Variants of a minibinder against the Obg domain

The target is the Obg domain of the GTPase Obg from Corynebacterium urealyticum.

Target sequence: SQFVDRVVLHLKAGDGGNGCNSVRREKFMPLGGPDGGNGGHGGDIVLEVDPQVHTLLDFRFSPHVRAERGNNGAGDDRHGARGKDLTLHVPPGTVVIDEDGEVLADLVSPGQKVIVAQGGFGGLGNASLASKTRKAPGFALLGEPGEQKDVTLELKSM

Starting binder sequence: MSLDERLAERVKELLKELAEEFEVLRLIVEALEDGGQVPFNDFPEELREMIEAMEEYRGEVEEILKKGGEEAREAAEYFLAIIKAARKYLSLRE

Structure prediction before any mutation:
Amino acid sequence: SQFVDRVVLHLKAGDGGNGCNSVRREKFMPLGGPDGGNGGHGGDIVLEVDPQVHTLLDFRFSPHVRAERGNNGAGDDRHGARGKDLTLHVPPGTVVIDEDGEVLADLVSPGQKVIVAQGGFGGLGNASLASKTRKAPGFALLGEPGEQKDVTLELKSM
Amino acid sequence: MSLDERLAERVKELLKELAEEFEVLRLIVEALEDGGQVPFNDFPEELREMIEAMEEYRGEVEEILKKGGEEAREAAEYFLAIIKAARKYLSLRE
């Protein structure tokens, strides 16, 4: 049987952005209500089947893969932007194996996608946490880390 | 010290005592003073325990909310808002 191409990727999905702890700074309103926006979700790492890709060799040269962090929230109810997903293109017949040896996906069909590392949730801003009272200064939540893990890609003989 | 100030101090003392038991609550209290962010994701089990402990004082805190002036009401509202924030966080993870 043919030798199957194989690579280990070191994945770091994007962290979520931090929530913002802010109060409105309108003139002559020293106790304006909370207006801190949420942090954005971190970017996912996605594998997509591309029939024009025939080998996993490029990953051997660049095995460390990192997706974009979500942006922090800001005052004035401004939510942070979601971090961009990172899509890696793999040949049809690529099997994705987790750190425990379990098959996560068997990627066969052109255009098929799988998320292999999930980005972290954005932190809630103080506007999202506030009670119905407009006088409570709030706190905000930190963004959550994105998944960090290794996966093995193994190319089956077709 | 006025009645309002005494009632506010009672709520603050409750938070301080609970913050000795719950690290996440200590961080919340510090964030309320300094304006910061709290890493709830580091404390998933502790958040549930914190909520249970704080709920034991809800009756007293709600009575303070009814009896108090502006300062006591604000302190009581913070106490109750912490419970709501923690419950909201946990609900988004279910």

All structures and changes in binding described here are computed, and none has been tested by experiment.

1. Q37R, in a binder loop, is expected to reduce affinity. The binder's Q37 hydrogen-bonds to the backbone of target G19 and lies against target A140, L141 and L142. With arginine, the binder cannot be placed reliably on the target, so the longer, charged side chain may be a poor fit here. The starting design remains the parent sequence, on which the next replacement is made.

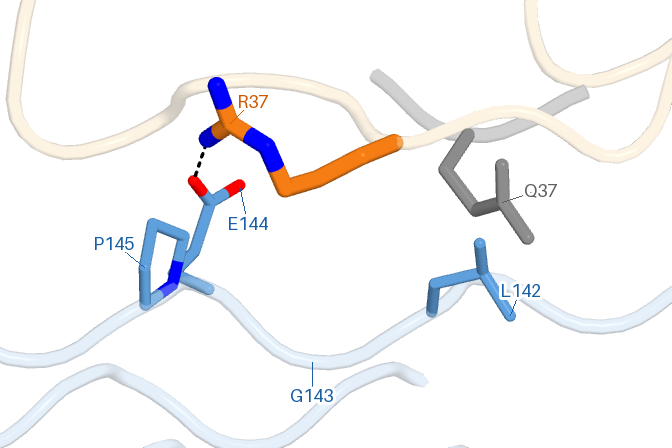
Q37R near target L142, G143, E144 and P145, with the old binder laid onto the new pose, the old side chain in gray, the new one in orange and target residues in blue. In every panel, a dashed line is a polar contact in that particular model; some don't hold up in repeat predictions, and the text doesn't count them.

2. N41E gives a poorer predicted binder. N41, further along the same binder loop, rests against target E144, whereas the glutamate variant has no dependable modeled position. Repulsion between neighboring acidic side chains is a plausible cause. The replacement is dropped.

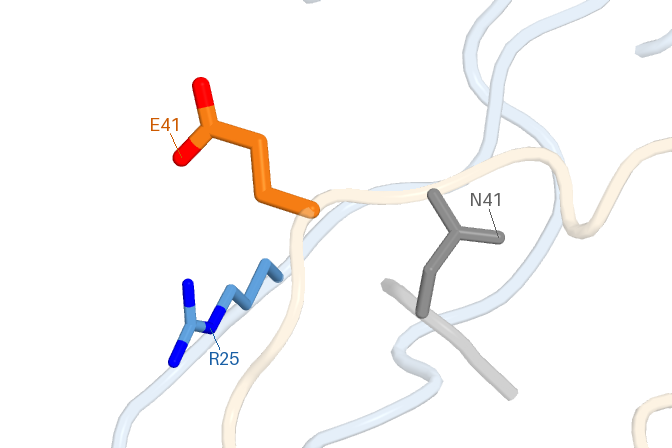
N41E with target R25, the old binder superimposed on the new pose.

3. G36L/Q37W is expected to reduce affinity. In the parent sequence, loop residue G36 hydrogen-bonds backbone to backbone with target A140, beside the contacts made by binder Q37. The variant's placement is too uncertain to assign new contacts. Leucine may restrict a backbone shape that glycine allows, or tryptophan may be too bulky, but this step cannot separate the two. Neither is kept.

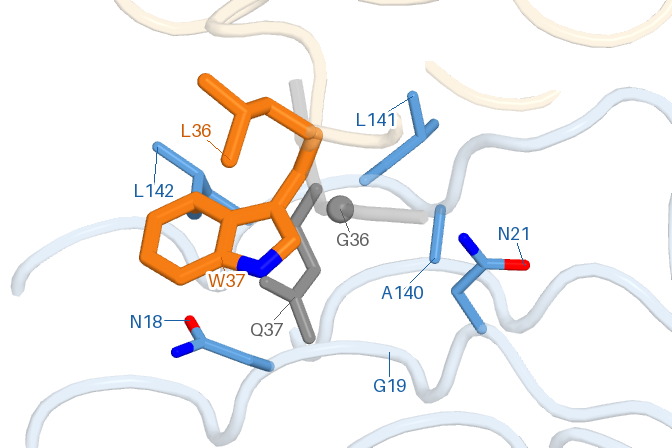
G36L/Q37W with target N18, G19, N21, A140, L141 and L142.

4. V38I leaves predicted affinity about the same. At this loop position, both valine and isoleucine touch target F139 and pair their backbone with that of target A140 and L142, so the extra methyl group appears to be tolerated. Elsewhere the binder gains contacts with target K135 and P137 and loses some with L124, L141 and L142. The parent sequence keeps V38.

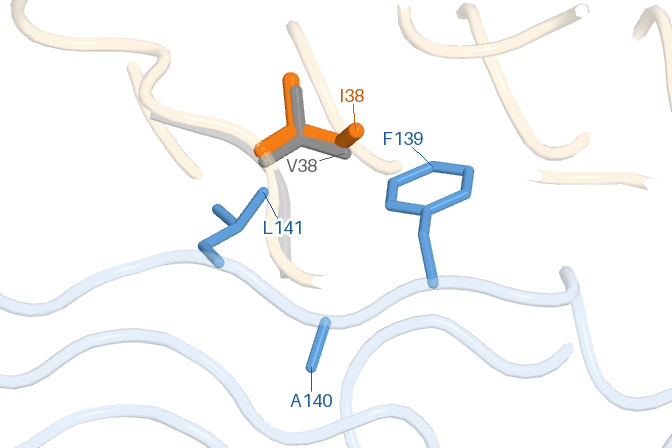
V38I beside target F139, A140 and L141.

5. R93H, in the binder's fourth helix, yields a poorer predicted binder. Arginine lies against target F121 and forms a salt bridge with target E144, while the histidine variant cannot be positioned with confidence. Histidine is shorter and mostly uncharged, which suggests that this parent sequence depends on arginine's reach or charge. R93 stays.

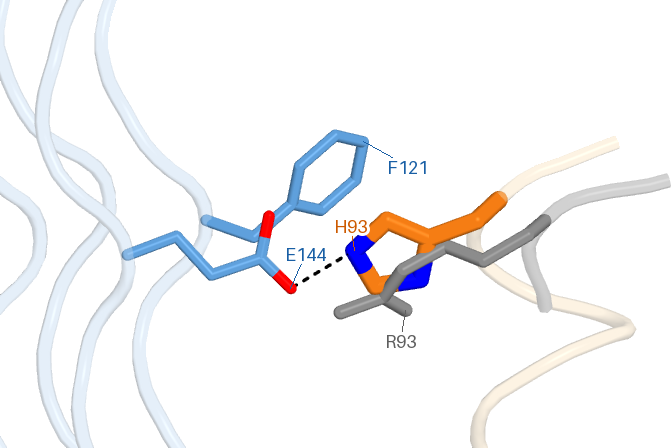
R93H with target F121 and E144.

6. Q37K is probably a poorer predicted binder. No reliable arrangement emerges to show what replaces glutamine's hydrogen bond to target G19 or its packing along target A140 to L142. Together with step 1, this hints that the site suits a neutral amide better than a long, positive side chain. The parent sequence is unchanged.

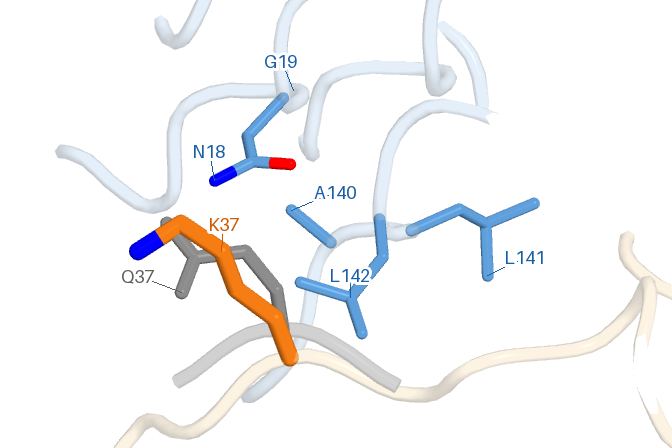
Q37K among target N18, G19, A140, L141 and L142.

7. N41Y is expected to enhance affinity greatly. Where the binder's asparagine touched only target E144, tyrosine spreads across target G143, E144 and P145. Glycine and proline offer surfaces on which a flat aromatic ring can rest, and this broader packing likely accounts for the gain. The variant becomes the parent sequence.

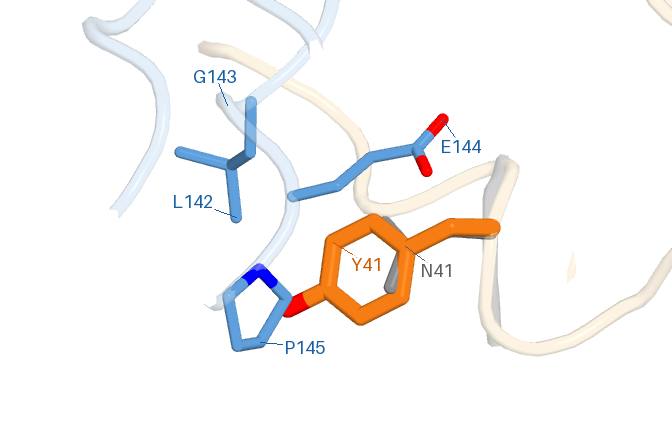
N41Y alongside target L142, G143, E144 and P145.

8. E49R makes a slightly better predicted binder. The position is in the binder's third helix, and neither glutamate nor arginine keeps up any contact with the target, so the contacts do not explain the result. R49 is carried forward with Y41.

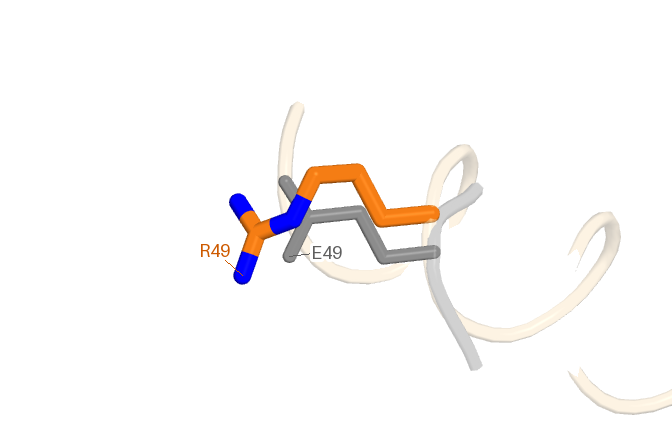
E49R, with no target residue near enough to be drawn.

9. Y89W, in the binder's fourth helix, is expected to reduce affinity. Like tyrosine, tryptophan sits against target L141 and hydrogen-bonds to target E144. The differences lie elsewhere: binder Y41 loses target G143, a hydrogen bond to target N21 shifts from binder G35 to G36, and contacts form with target K135 and A136. The larger ring may shift its neighbors, though these mixed changes give no clear cause. Y89 is retained.

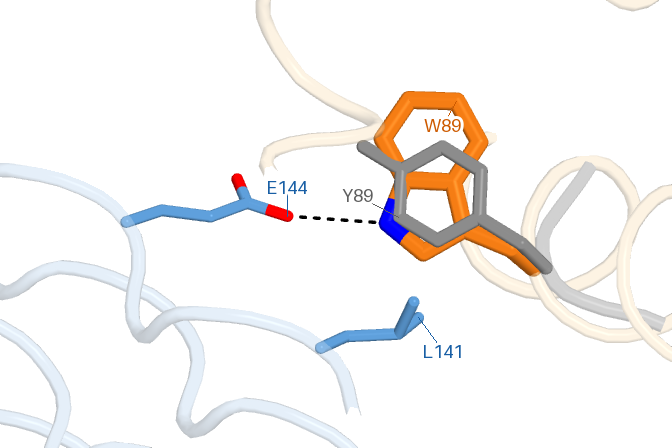
Y89W with target L141 and E144.

10. Y78F/K84D is expected to enhance affinity slightly. Both positions are in the binder's fourth helix. Y78 only grazed target A136 and G138, whereas F78 settles against target P137. K84 touched target S131, whereas D84 forms a salt bridge with target R134, as binder E77 now does too. A nonpolar ring suits proline and acidic groups suit arginine, so either replacement could be responsible. Both enter the parent sequence.

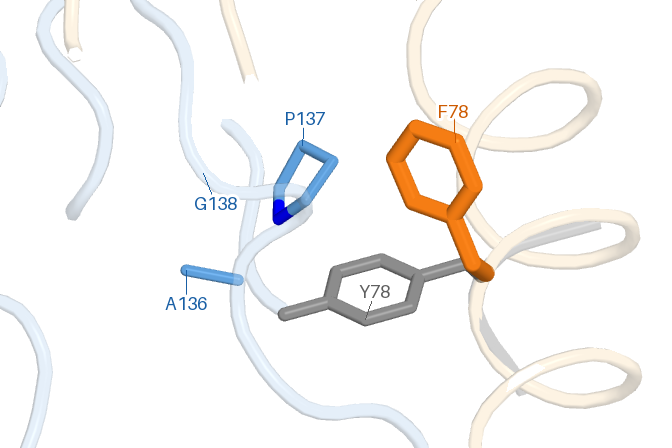
Y78F near target A136, P137 and G138.

11. Y89W, made on the updated parent sequence, has little effect on predicted affinity. Tryptophan again preserves the packing on target L141 and the hydrogen bond to target E144. Binder Y41 again loses target G143 and binder F40 loses target F139, while the fourth helix gains contacts with target T133 and R134. Binder R58 also no longer sits near the like charge of target R134. These changes may cancel out, and Y89 stays.

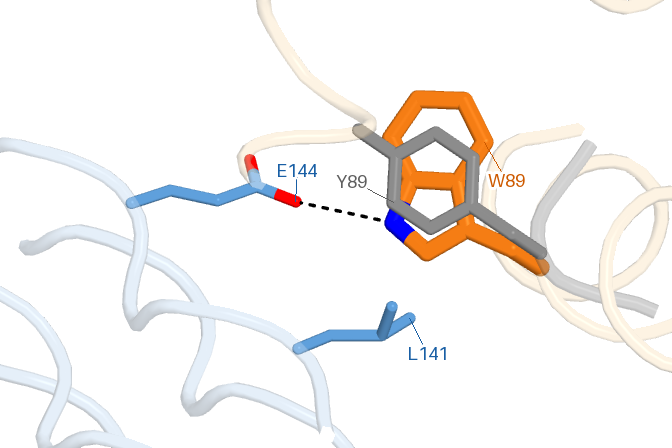
Y89W in the updated parent sequence, beside target L141 and E144.

12. L32A, in the binder's second helix, produces a better predicted binder. In this parent sequence the leucine only brushes target P137 and G138, and alanine makes similarly faint contact with those and with target F139. Nearby, binder G36 gains a backbone hydrogen bond to target N21. Removing bulk that contributed little may let the adjoining loop sit more comfortably. A32 is carried forward.

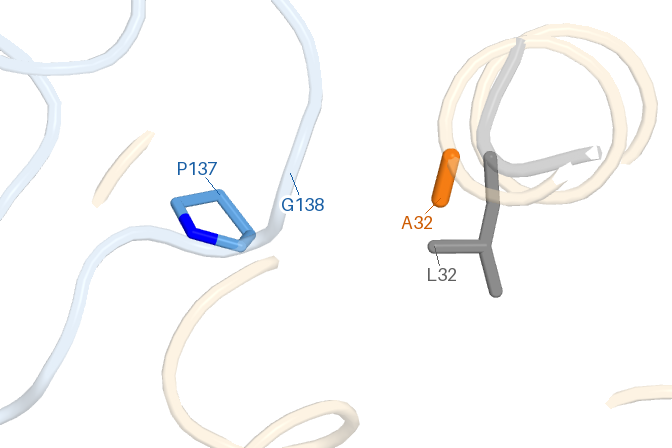
L32A next to target P137 and G138.

13. L80F brings no appreciable change in expected affinity. Leucine and phenylalanine both lean on target R134 from the binder's fourth helix. Packing on target S128, G138 and F139 is gained elsewhere, but binder G36, F78 and A81 lose their contacts with target N21, P137 and R134, respectively. The ring seems only to trade some contacts for others, and L80 is kept.

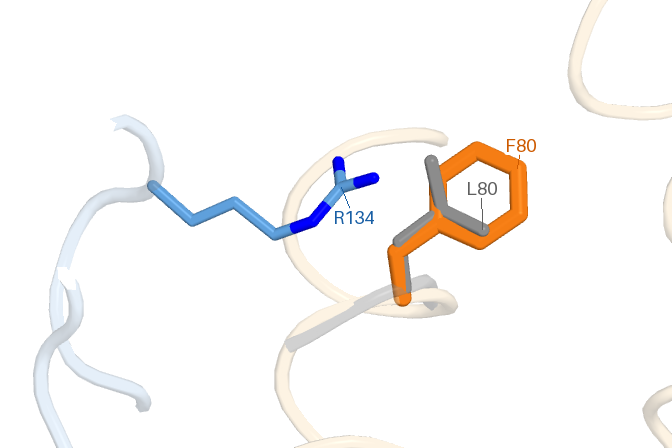
L80F with target R134.

14. F79Y/L80F is predicted to bind about as well as the parent sequence. Position 79, also in the fourth helix, has no lasting contact with the target as either residue, and F80 takes over leucine's contact with target R134. The surrounding changes largely repeat those of step 13, so the added hydroxyl appears to matter little. Neither replacement is adopted.

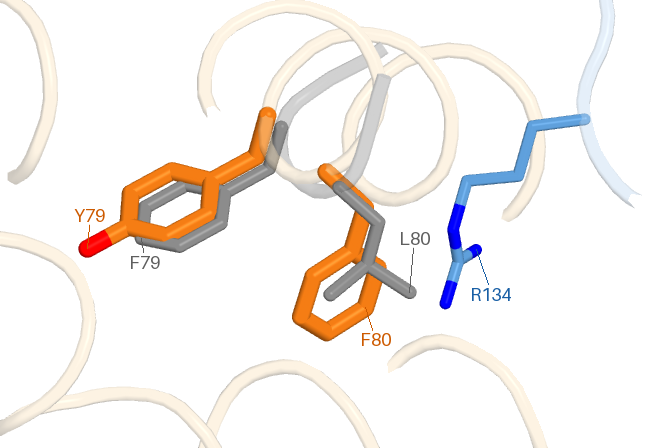
F79Y/L80F with target R134.

15. Y41K is expected to reduce affinity. Lysine still reaches target E144 and P145 from the binder loop, but lacks tyrosine's contact with target G143. Despite its positive charge, it forms no salt bridge with E144. This supports the inference that a broad ring serves this site better than an opposite charge. Y41 remains.

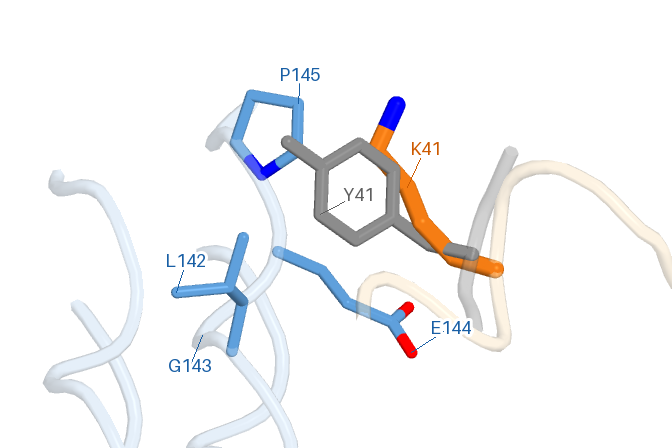
Y41K alongside target L142, G143, E144 and P145.

16. R93H, repeated on the current parent sequence, leaves predicted affinity essentially unchanged. Histidine keeps the contact with target F121 and exchanges arginine's salt bridge to target E144 for packing and a hydrogen bond. The replacements adopted since step 5 may have made the interface less dependent on that salt bridge. The parent sequence keeps R93.

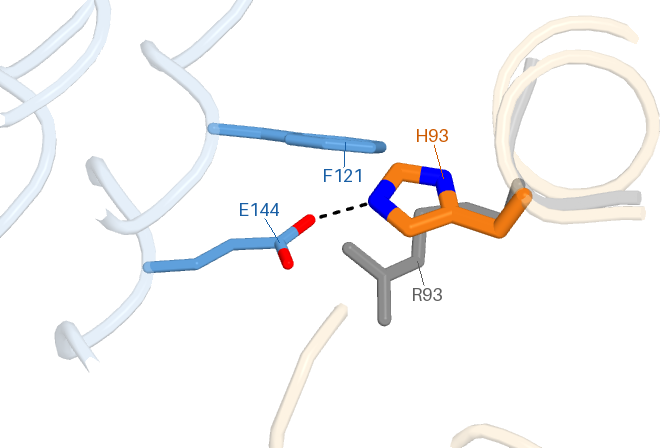
R93H in the current parent sequence, with target F121 and E144.

The best design of the series is the one from step 12. It carries L32A/N41Y/E49R/Y78F/K84D, has a confidently modeled interface and is a far better predicted binder than the start.

Final binder sequence: MSLDERLAERVKELLKELAEEFEVLRLIVEAAEDGGQVPFYDFPEELRRMIEAMEEYRGEVEEILKKGGEEAREAAEFFLAIIDAARKYLSLRE

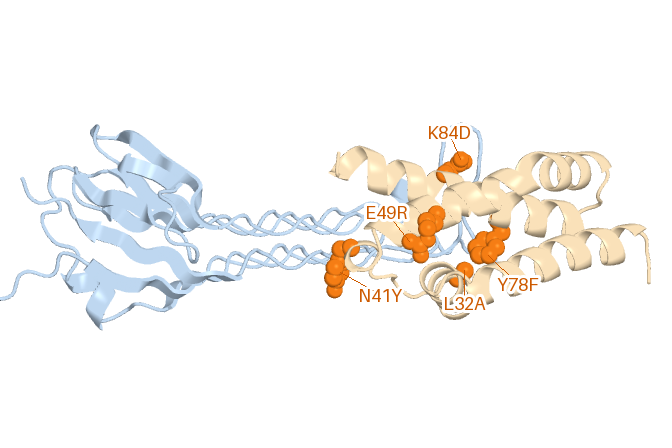
The whole final complex, with the target in pale blue, the binder in pale orange and the side chains that differ from the start as orange spheres.

For this target, the predictions favor a binder loop that pairs backbone to backbone with target A140 and L142. In that loop they favor keeping glycine at 36, glutamine at 37 and valine or isoleucine at 38, while binder I28, V38 and F40 cover target F139. The strongest preference is for tyrosine at binder position 41, lying across target G143 to P145. Just before the loop, a small side chain is favored at 32.

The binder's fourth helix carries most of the remaining interface. Y89 and R93 combine packing on target L141 and F121 with polar bonds to target E144. Phenylalanine at 78, against target P137, and aspartate at 84, facing target R134, are slightly favored as a pair, as is arginine at 49 on its own, away from the interface.

The predictions argue against positive side chains at binder position 37, combined bulk at 36 and 37, and glutamate or lysine at 41. Tryptophan at 89 and histidine at 93 are neutral or unfavorable depending on the rest of the sequence, and phenylalanine at 80 offers no expected gain.